# Walking through a nanobody design against a BrnT family toxin

The starting design was a 122-residue nanobody (VHH), modelled against strands and neighbouring loops of a BrnT family toxin from Gemmatimonadota. All structures here were computed, and every verdict on binding came from a predicted score for the interface, not a measurement.

Target sequence: MSRVFVDDDLLTWEAYASGGKFGGAERPKIIFHCLSDAQRRARFVTHESDEADAEELVHEVPEERLKAMLADSRELD

Starting nanobody: QVQLQESGGGLVQAGDSLRLSCTTSGSISFINTMGWFRQAPGEEREFGASINYDGITYYADSVKGRFTISRDNAKNTVYLQMNSLKAEDTAVYYCAALIGPSPGSSGGRTYWGQGTQVTVSS

Here is the predicted structure of the unmutated complex.
């Protein structure tokens, strides 16, 4: 499930939690896709808890927190 | 240069409606997205609504179902119809436009209006 928000540059983003590889030890990520500009690469931050906690975070936090996470994000390869 | 001019703000009572307008003028190449943000006293500016060139809209949860954004591309104008207004809607409403070289392009810039005051008395 994902959450859509608009940043202060009027770019529209989709945020969602994504776990690591099946059976892997990687921490879950919160992924950001830019819906308003297809040329922008997806971005991510790493969440320190399991995927269920990351999904809850994405859906429960104020949009200001999602914008702050986006500002600290890295490009996803 | 690009200028955005808001109009339609004012003082109303809870339950009333208002329609805001914002016209973009100047050296305009392509307006990708237009939108409305608002700032209540002592708070940070927050997103209200946006509309892309192709008509896709997004709304903050606090205004969904009460506010409707629309645009007239021929007039470079965005509108915000605000229904069922509440005291917590009291804010300065800012128009914004993401303007770039072509449709769907990256590298655009966001321009802001001066704001229009909306005051909702209970």
């Amino acid at each position: 499930m994902s959450r859509v928000f608009v940043d202060d540059d009027l770019l529209t983003w989709e945020a969602y939690a994504s776990g690591g590889k099946f059976g892997g030890a990687e921490r879950p990520k919160i992924i950001f896709h830019c819906l308003s500009d297809a040329q922008r690469r997806a971005r991510f931050v790493t969440h320190e808890s399991d995927e269920a906690d990351a999904e809850e975070l994405v859906h429960e936090v104020p949009e200001e927190r999602l914008k702050a996470m986006l500002a600290d994000s890295r490009e996803l390869d | 240069q690009v200028q955005l001019q808001e109009s339609g703000g004012g003082l109303v009572q809870a339950g009333d409606s208002l329609r805001l307008s914002c016209t973009t003028s100047g050296s305009i190449s392509f307006i990708n997205t237009m939108g409305w943000f608002r700032q209540a006293p002592g708070e940070e500016r927050e997103f209200g609504a946006s509309i892309n060139y192709d008509g896709i809209t997004y709304y903050a949860d606090s205004v969904k179902g009460r506010f409707t954004i629309s645009r007239d591309n021929a007039k470079n104008t965005v509108y915000l119809q605000m229904n069922s207004l509440k005291a917590e809607d009291t804010a300065v409403y800012y128009c914004a436009a993401l303007i770039g070289p072509s449709p769907g392009s990256s590298g655009g810039r966001t321009y802001w209006g001066q704001g229009t005051q909306v005051t909702v008395s209970s």

Residues are numbered sequentially along each chain, not by an antibody scheme.

The target's strand residue L10 lay against the binder's T33 in CDR1, F37 in the framework, and A96, L98 and T110 in CDR3. Binder F37 also met target D8, framework F47 covered target V6, and Y58 in CDR2 rested on target V4, V6 and T12. Binder T110 touched target D9 and hydrogen-bonded to its backbone, while binder S106 hydrogen-bonded to target Q39. Framework E46 sat near a like charge, target E64.

Each design was made from the running best, initially this nanobody.

## T to I at position 33 and Y to I at position 58

Placing isoleucine at both 33 and 58 left predicted affinity about level, and neither change was kept. I33 lay against target L10 as threonine had. I58 held target V6 and T12 but lost V4, while binder W112 gained contact with target D8. Gains and losses may have cancelled.

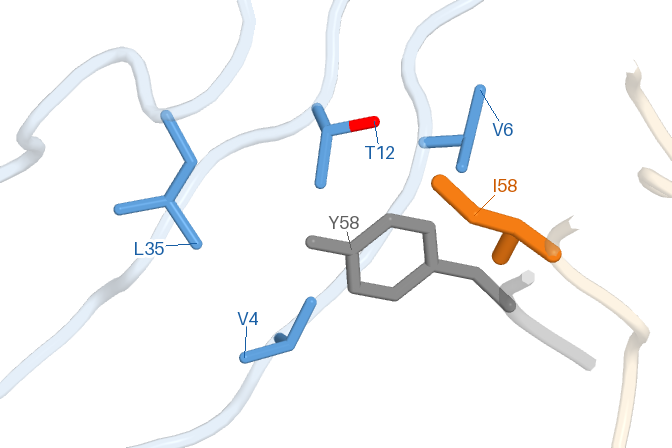
Y to I at position 58, with the old side chain gray, the new one orange, and target V4, V6, T12 and L35 blue. Only one of the repeated predictions is pictured each time, with dashes for its possible hydrogen bonds; only those that persist from model to model count as bonds in the text.

## T to W at position 110

Changing T to W at position 110 was predicted to destabilize the complex. Threonine had bonded to the backbone of target D9 and fitted against D9 and L10. The variant could not be placed reliably, so crowding by the large indole ring is only an inference.

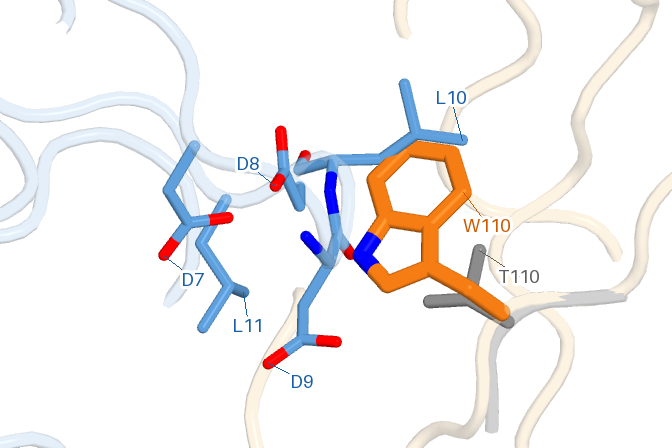
T to W at position 110, overlaid on the earlier pose, with target D7 through L11.

## Y to H at position 58

With Y to H at position 58, the design was about as likely to bind, by the model, and the running best stood. Histidine kept target V6 and T12 but gave up V4, as isoleucine had. Reaching V4 therefore seemed dispensable in the starting design.

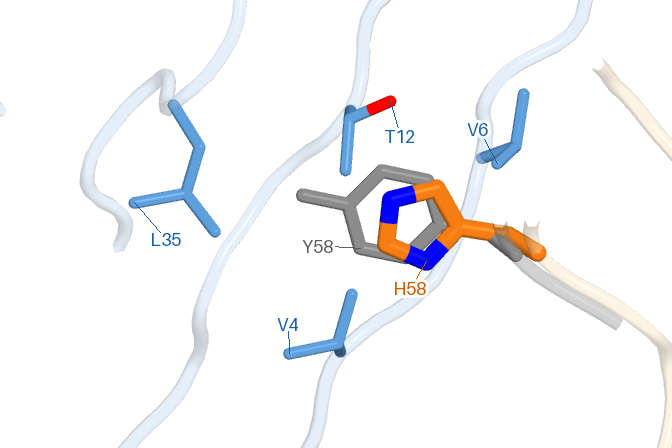
Y to H at position 58, beside target V4, V6, T12 and L35.

## G to N at position 104 and T to H at position 110

Predicted affinity fell when these CDR3 changes were made together. G104 had no stable contact with the target, whereas T110 had engaged target D9 and L10. That made position 110 the likelier cause, but the changes were not separated and the new pose was uncertain.

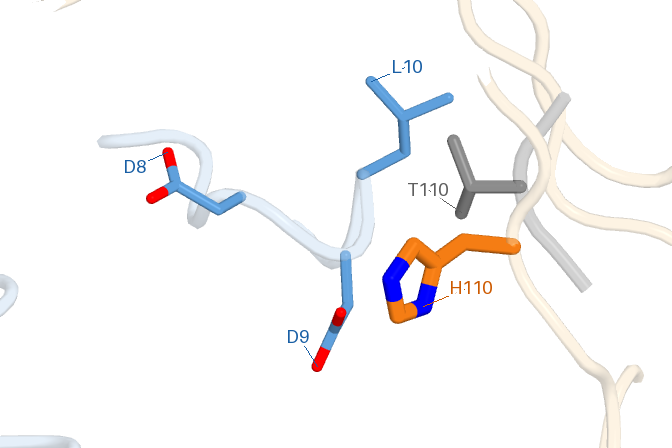
T to H at position 110, beside target D8, D9 and L10.

## T to V at position 110

The change of T to V at position 110 made little difference by the score and was not adopted. Valine has threonine's branched shape but no hydroxyl to offer the backbone of target D9. Shape may thus have mattered more than the hydrogen bond, although no dependable pose showed where valine sat.

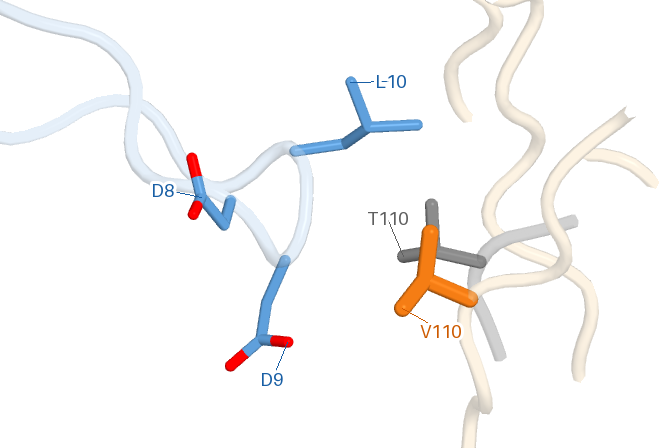
T to V at position 110, beside target D8, D9 and L10.

## I to S at position 56 and T to V at position 110

Pairing serine at 56 with valine at 110 also left predicted binding essentially unchanged. I56, in CDR2, had made no lasting target contact, so shrinking it plausibly cost little. The variant's placement was again unclear, and the starting design remained the running best.

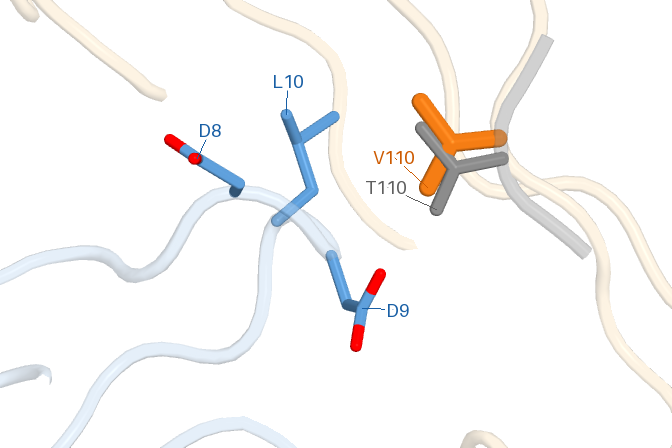
T to V at position 110 in the paired design, with target D8, D9 and L10.

## G to T at position 100

Changing G to T at position 100 was predicted to improve binding, and this design became the running best. Neither residue made steady contact with the target, so the contacts did not explain the gain. One possibility is that replacing flexible glycine restricted the shapes CDR3 could adopt.

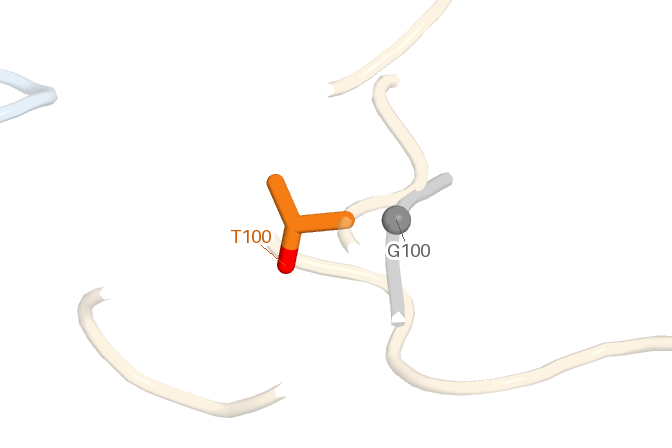
G to T at position 100, with no target residue near enough to draw.

## G to F at position 35

Predicted affinity fell sharply with G to F at position 35. This CDR1 glycine had only grazed target L10. A light contact can look like room to fill, but the space may have been far too tight for a phenyl ring. The model gave no trustworthy pose to confirm this.

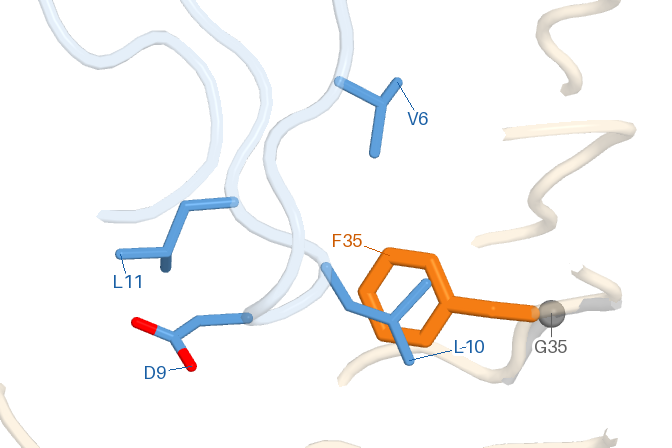
G to F at position 35, overlaid on the earlier pose, with target V6, D9, L10 and L11.

## T to G at position 110

The design with T to G at position 110 was far inferior by the score. In the running best, threonine lay against target D9 and bonded to its backbone. Glycine probably gave up that packing and loosened the loop, though its own contacts could not be established.

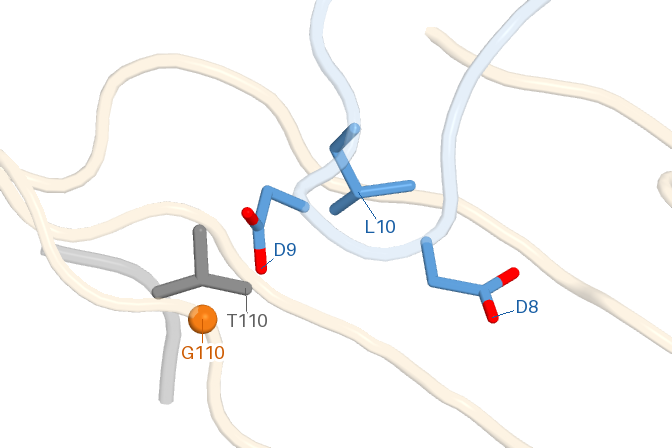
T to G at position 110, beside target D8, D9 and L10.

## Y to D at position 53 and S to D at position 106

Aspartates at 53 and 106 were together predicted to stabilize the complex, and both joined T100 in the running best. Position 53, in CDR2, had no steady target contact before or after. In CDR3, S106 had pressed against and hydrogen-bonded to target Q39, whereas D106 only brushed it.

Other contacts shifted as well. The backbone of binder G107 now bonded to Q39, binder L98 moved from target L10 to L11 and S36, and binder A96 eased away from L10. The gain may have come from this resettling of CDR3, but neither change could be credited alone.

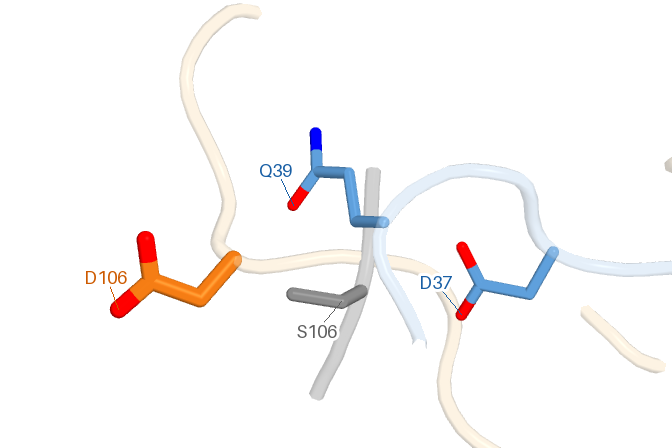
S to D at position 106, beside target D37 and Q39.

## A to Y at position 96

Changing A to Y at position 96 was predicted to impair binding severely. Alanine, at the base of CDR3, had been in faint contact with target L10. The variant had no reliable placement, but tyrosine was plausibly too bulky to sit so near that leucine.

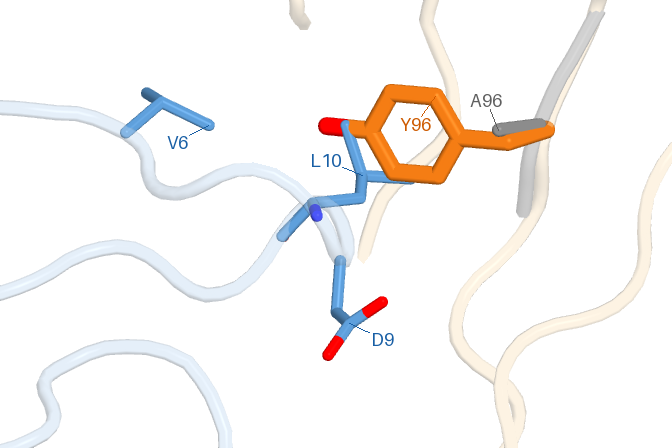
A to Y at position 96, overlaid on the earlier pose, with target V6, D9 and L10.

## N to W at position 32

With N to W at position 32, the nanobody was much less likely to bind, by the model. In the running best, this CDR1 asparagine rested on target S36 and hydrogen-bonded to its backbone. Tryptophan probably could not reproduce the small amide's close polar fit, although its position remained unresolved.

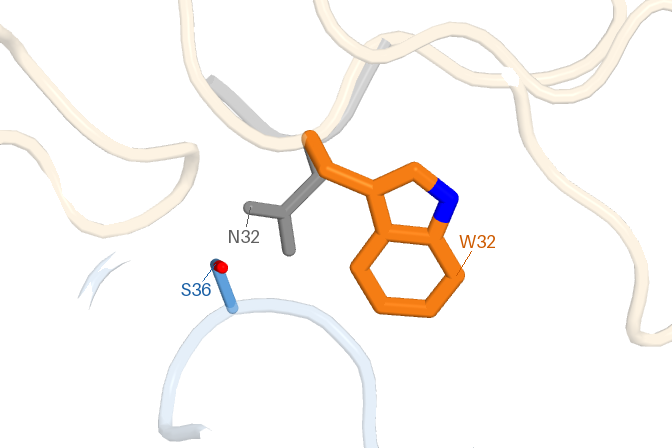
N to W at position 32, overlaid on the earlier pose, with target S36.

## Y to F at position 58

The change of Y to F at position 58 was inferior by the score. Tyrosine had covered target V4, V6 and T12, and the variant's contacts were uncertain. Phenylalanine lacks only the hydroxyl, yet isoleucine lacks it too and had been tolerated, albeit in an earlier design with a second change. The contacts offered no clear explanation.

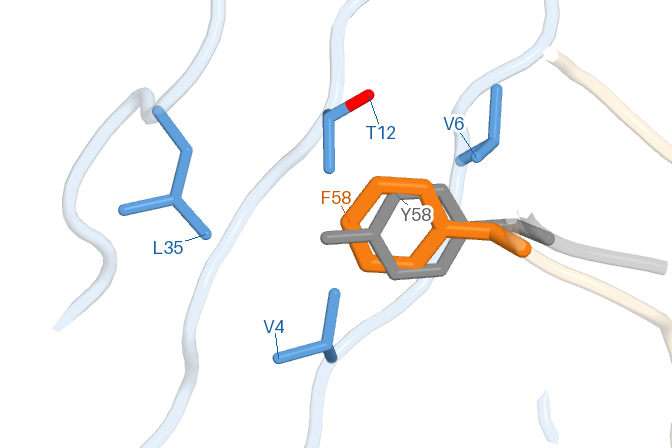
Y to F at position 58, beside target V4, V6, T12 and L35.

## G to A at position 35 and A to G at position 97

Alanine at 35 combined with glycine at 97 was predicted to destabilize the complex greatly. Both original residues had just skimmed target L10, and no convincing pose emerged for the variant. An added methyl group at 35 may have crowded the site, or glycine at 97 may have slackened the base of CDR3. The pair could not distinguish these explanations.

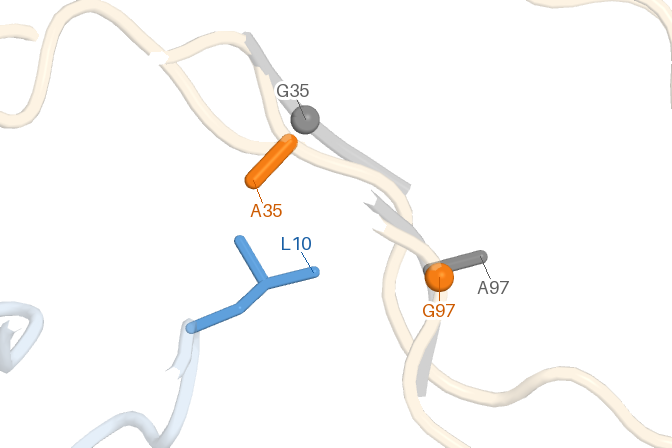
G to A at position 35 and A to G at position 97, overlaid on the earlier pose, with target L10.

## T to R at position 110

Predicted affinity fell steeply on changing T to R at position 110. Threonine had fitted against target D9 and bonded to its backbone. Arginine might seem a natural partner for aspartate, but opposite charges need suitable geometry. With no reliable pose to inspect, excess length was a reasonable guess.

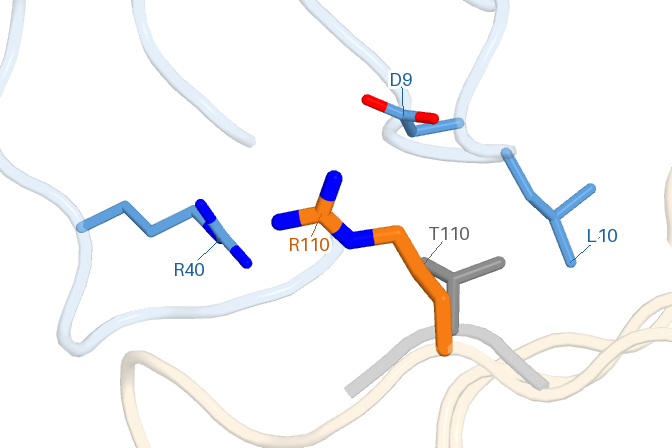
T to R at position 110, overlaid on the earlier pose, with target D9, L10 and R40.

## T to M at position 110

Changing T to M at position 110 made the design far less likely to bind, by the model. Methionine had neither the hydroxyl nor the compact shape that threonine had presented to target D9, and its placement was uncertain. Only valine had been tolerated here, which suggested a need for a small side chain branched at the beta carbon.

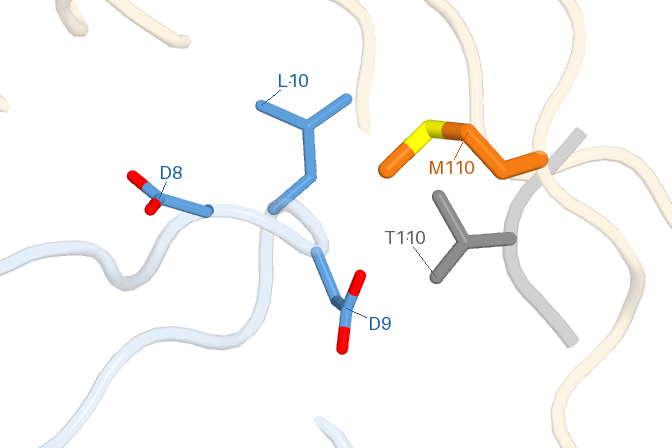
T to M at position 110, beside target D8, D9 and L10.

## T to W at position 100

Predicted affinity rose greatly with T to W at position 100, and the design became the running best. Where threonine had made no steady contact, tryptophan lay against target D37 and hydrogen-bonded to Q39. The binder's backbone also gained hydrogen bonds, from S105 to target Q39 and from G108 to target R40. An indole offers reach, a broad face and an NH donor, which probably suited this polar target loop and helped CDR3 settle against it.

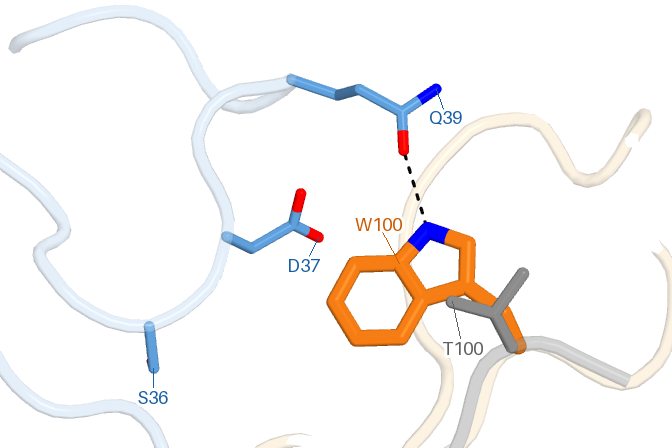
T to W at position 100, beside target S36, D37 and Q39.

## Y to R at position 58

The change of Y to R at position 58 was predicted to impair binding heavily. Tyrosine had spanned target V4, V6 and T12, a largely nonpolar patch with little to compensate a buried charge. That mismatch was a plausible cause, though the arginine variant could not be positioned with confidence.

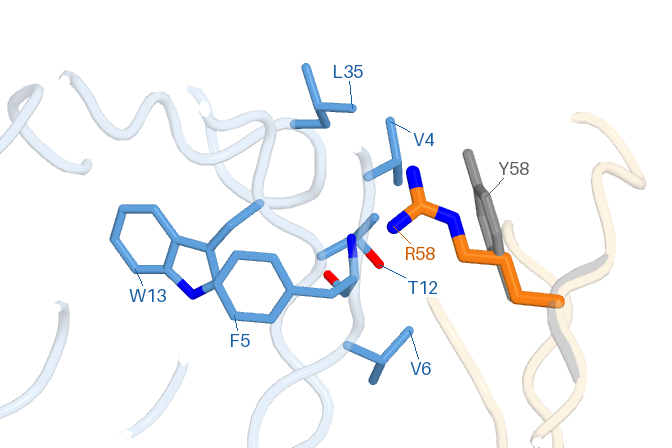
Y to R at position 58, overlaid on the earlier pose, with target residues including V4, V6 and T12.

## S to Y at position 50

With S to Y at position 50, the design was markedly inferior by the score. This CDR2 serine had lightly touched target V6 and L10. The new arrangement was uncertain, but as at 35 and 96, a ring may have obstructed the approach of the target's strands.

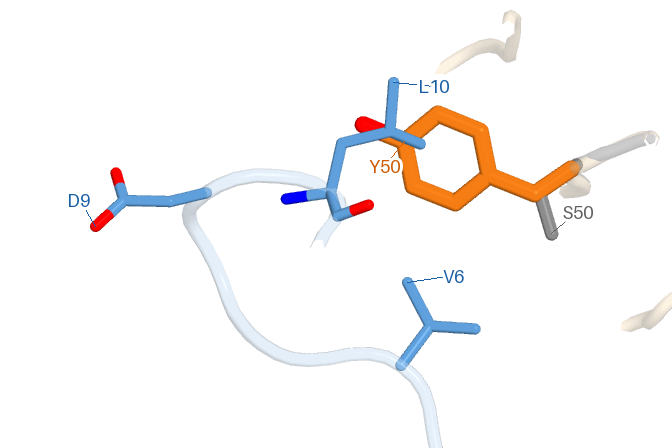
S to Y at position 50, overlaid on the earlier pose, with target V6, D9 and L10.

## The final design

The best design overall carried Y to D at position 53, G to W at position 100 (by way of T), and S to D at position 106. It was far superior to the start by the score, and its interface was predicted with moderate confidence.

Final nanobody: QVQLQESGGGLVQAGDSLRLSCTTSGSISFINTMGWFRQAPGEEREFGASINDDGITYYADSVKGRFTISRDNAKNTVYLQMNSLKAEDTAVYYCAALIWPSPGSDGGRTYWGQGTQVTVSS

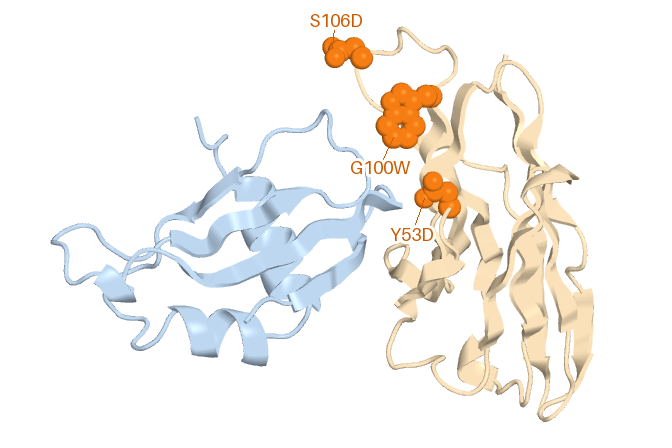
The whole final complex, with the target pale blue, the binder pale orange, and side chains that differ from the start as orange spheres.

## What this target wants from a binder

On the target's strands, the predictions favored a close, mostly nonpolar fit. In the final design, binder T33, F37 and A96 surrounded target L10, F47 covered target V6, and L98 met target L11 and S36. Binder Y58 spanned target V4, V6 and T12. Histidine was tolerated there early on, as was isoleucine in a paired change, but phenylalanine and especially arginine were disfavored later.

On the target's loops, the predictions favored packing combined with hydrogen bonds. Tryptophan at binder position 100 engaged target D37 and Q39, while the backbone of binder S105, G107 and G108 bonded to the D37, Q39 and R40 stretch. Compact, polar N32 on the binder suited target S36, and binder position 110 called for threonine or similarly shaped valine beside target D9. The aspartates at 53 and 106 were supported only as a pair.

The predictions argued against large rings at binder positions 32, 35, 50 and 96, and against glycine or long or bulky residues at 110. They favored keeping the small residues near target L10 small, and adding bulk where CDR3 could reach target D37 and Q39.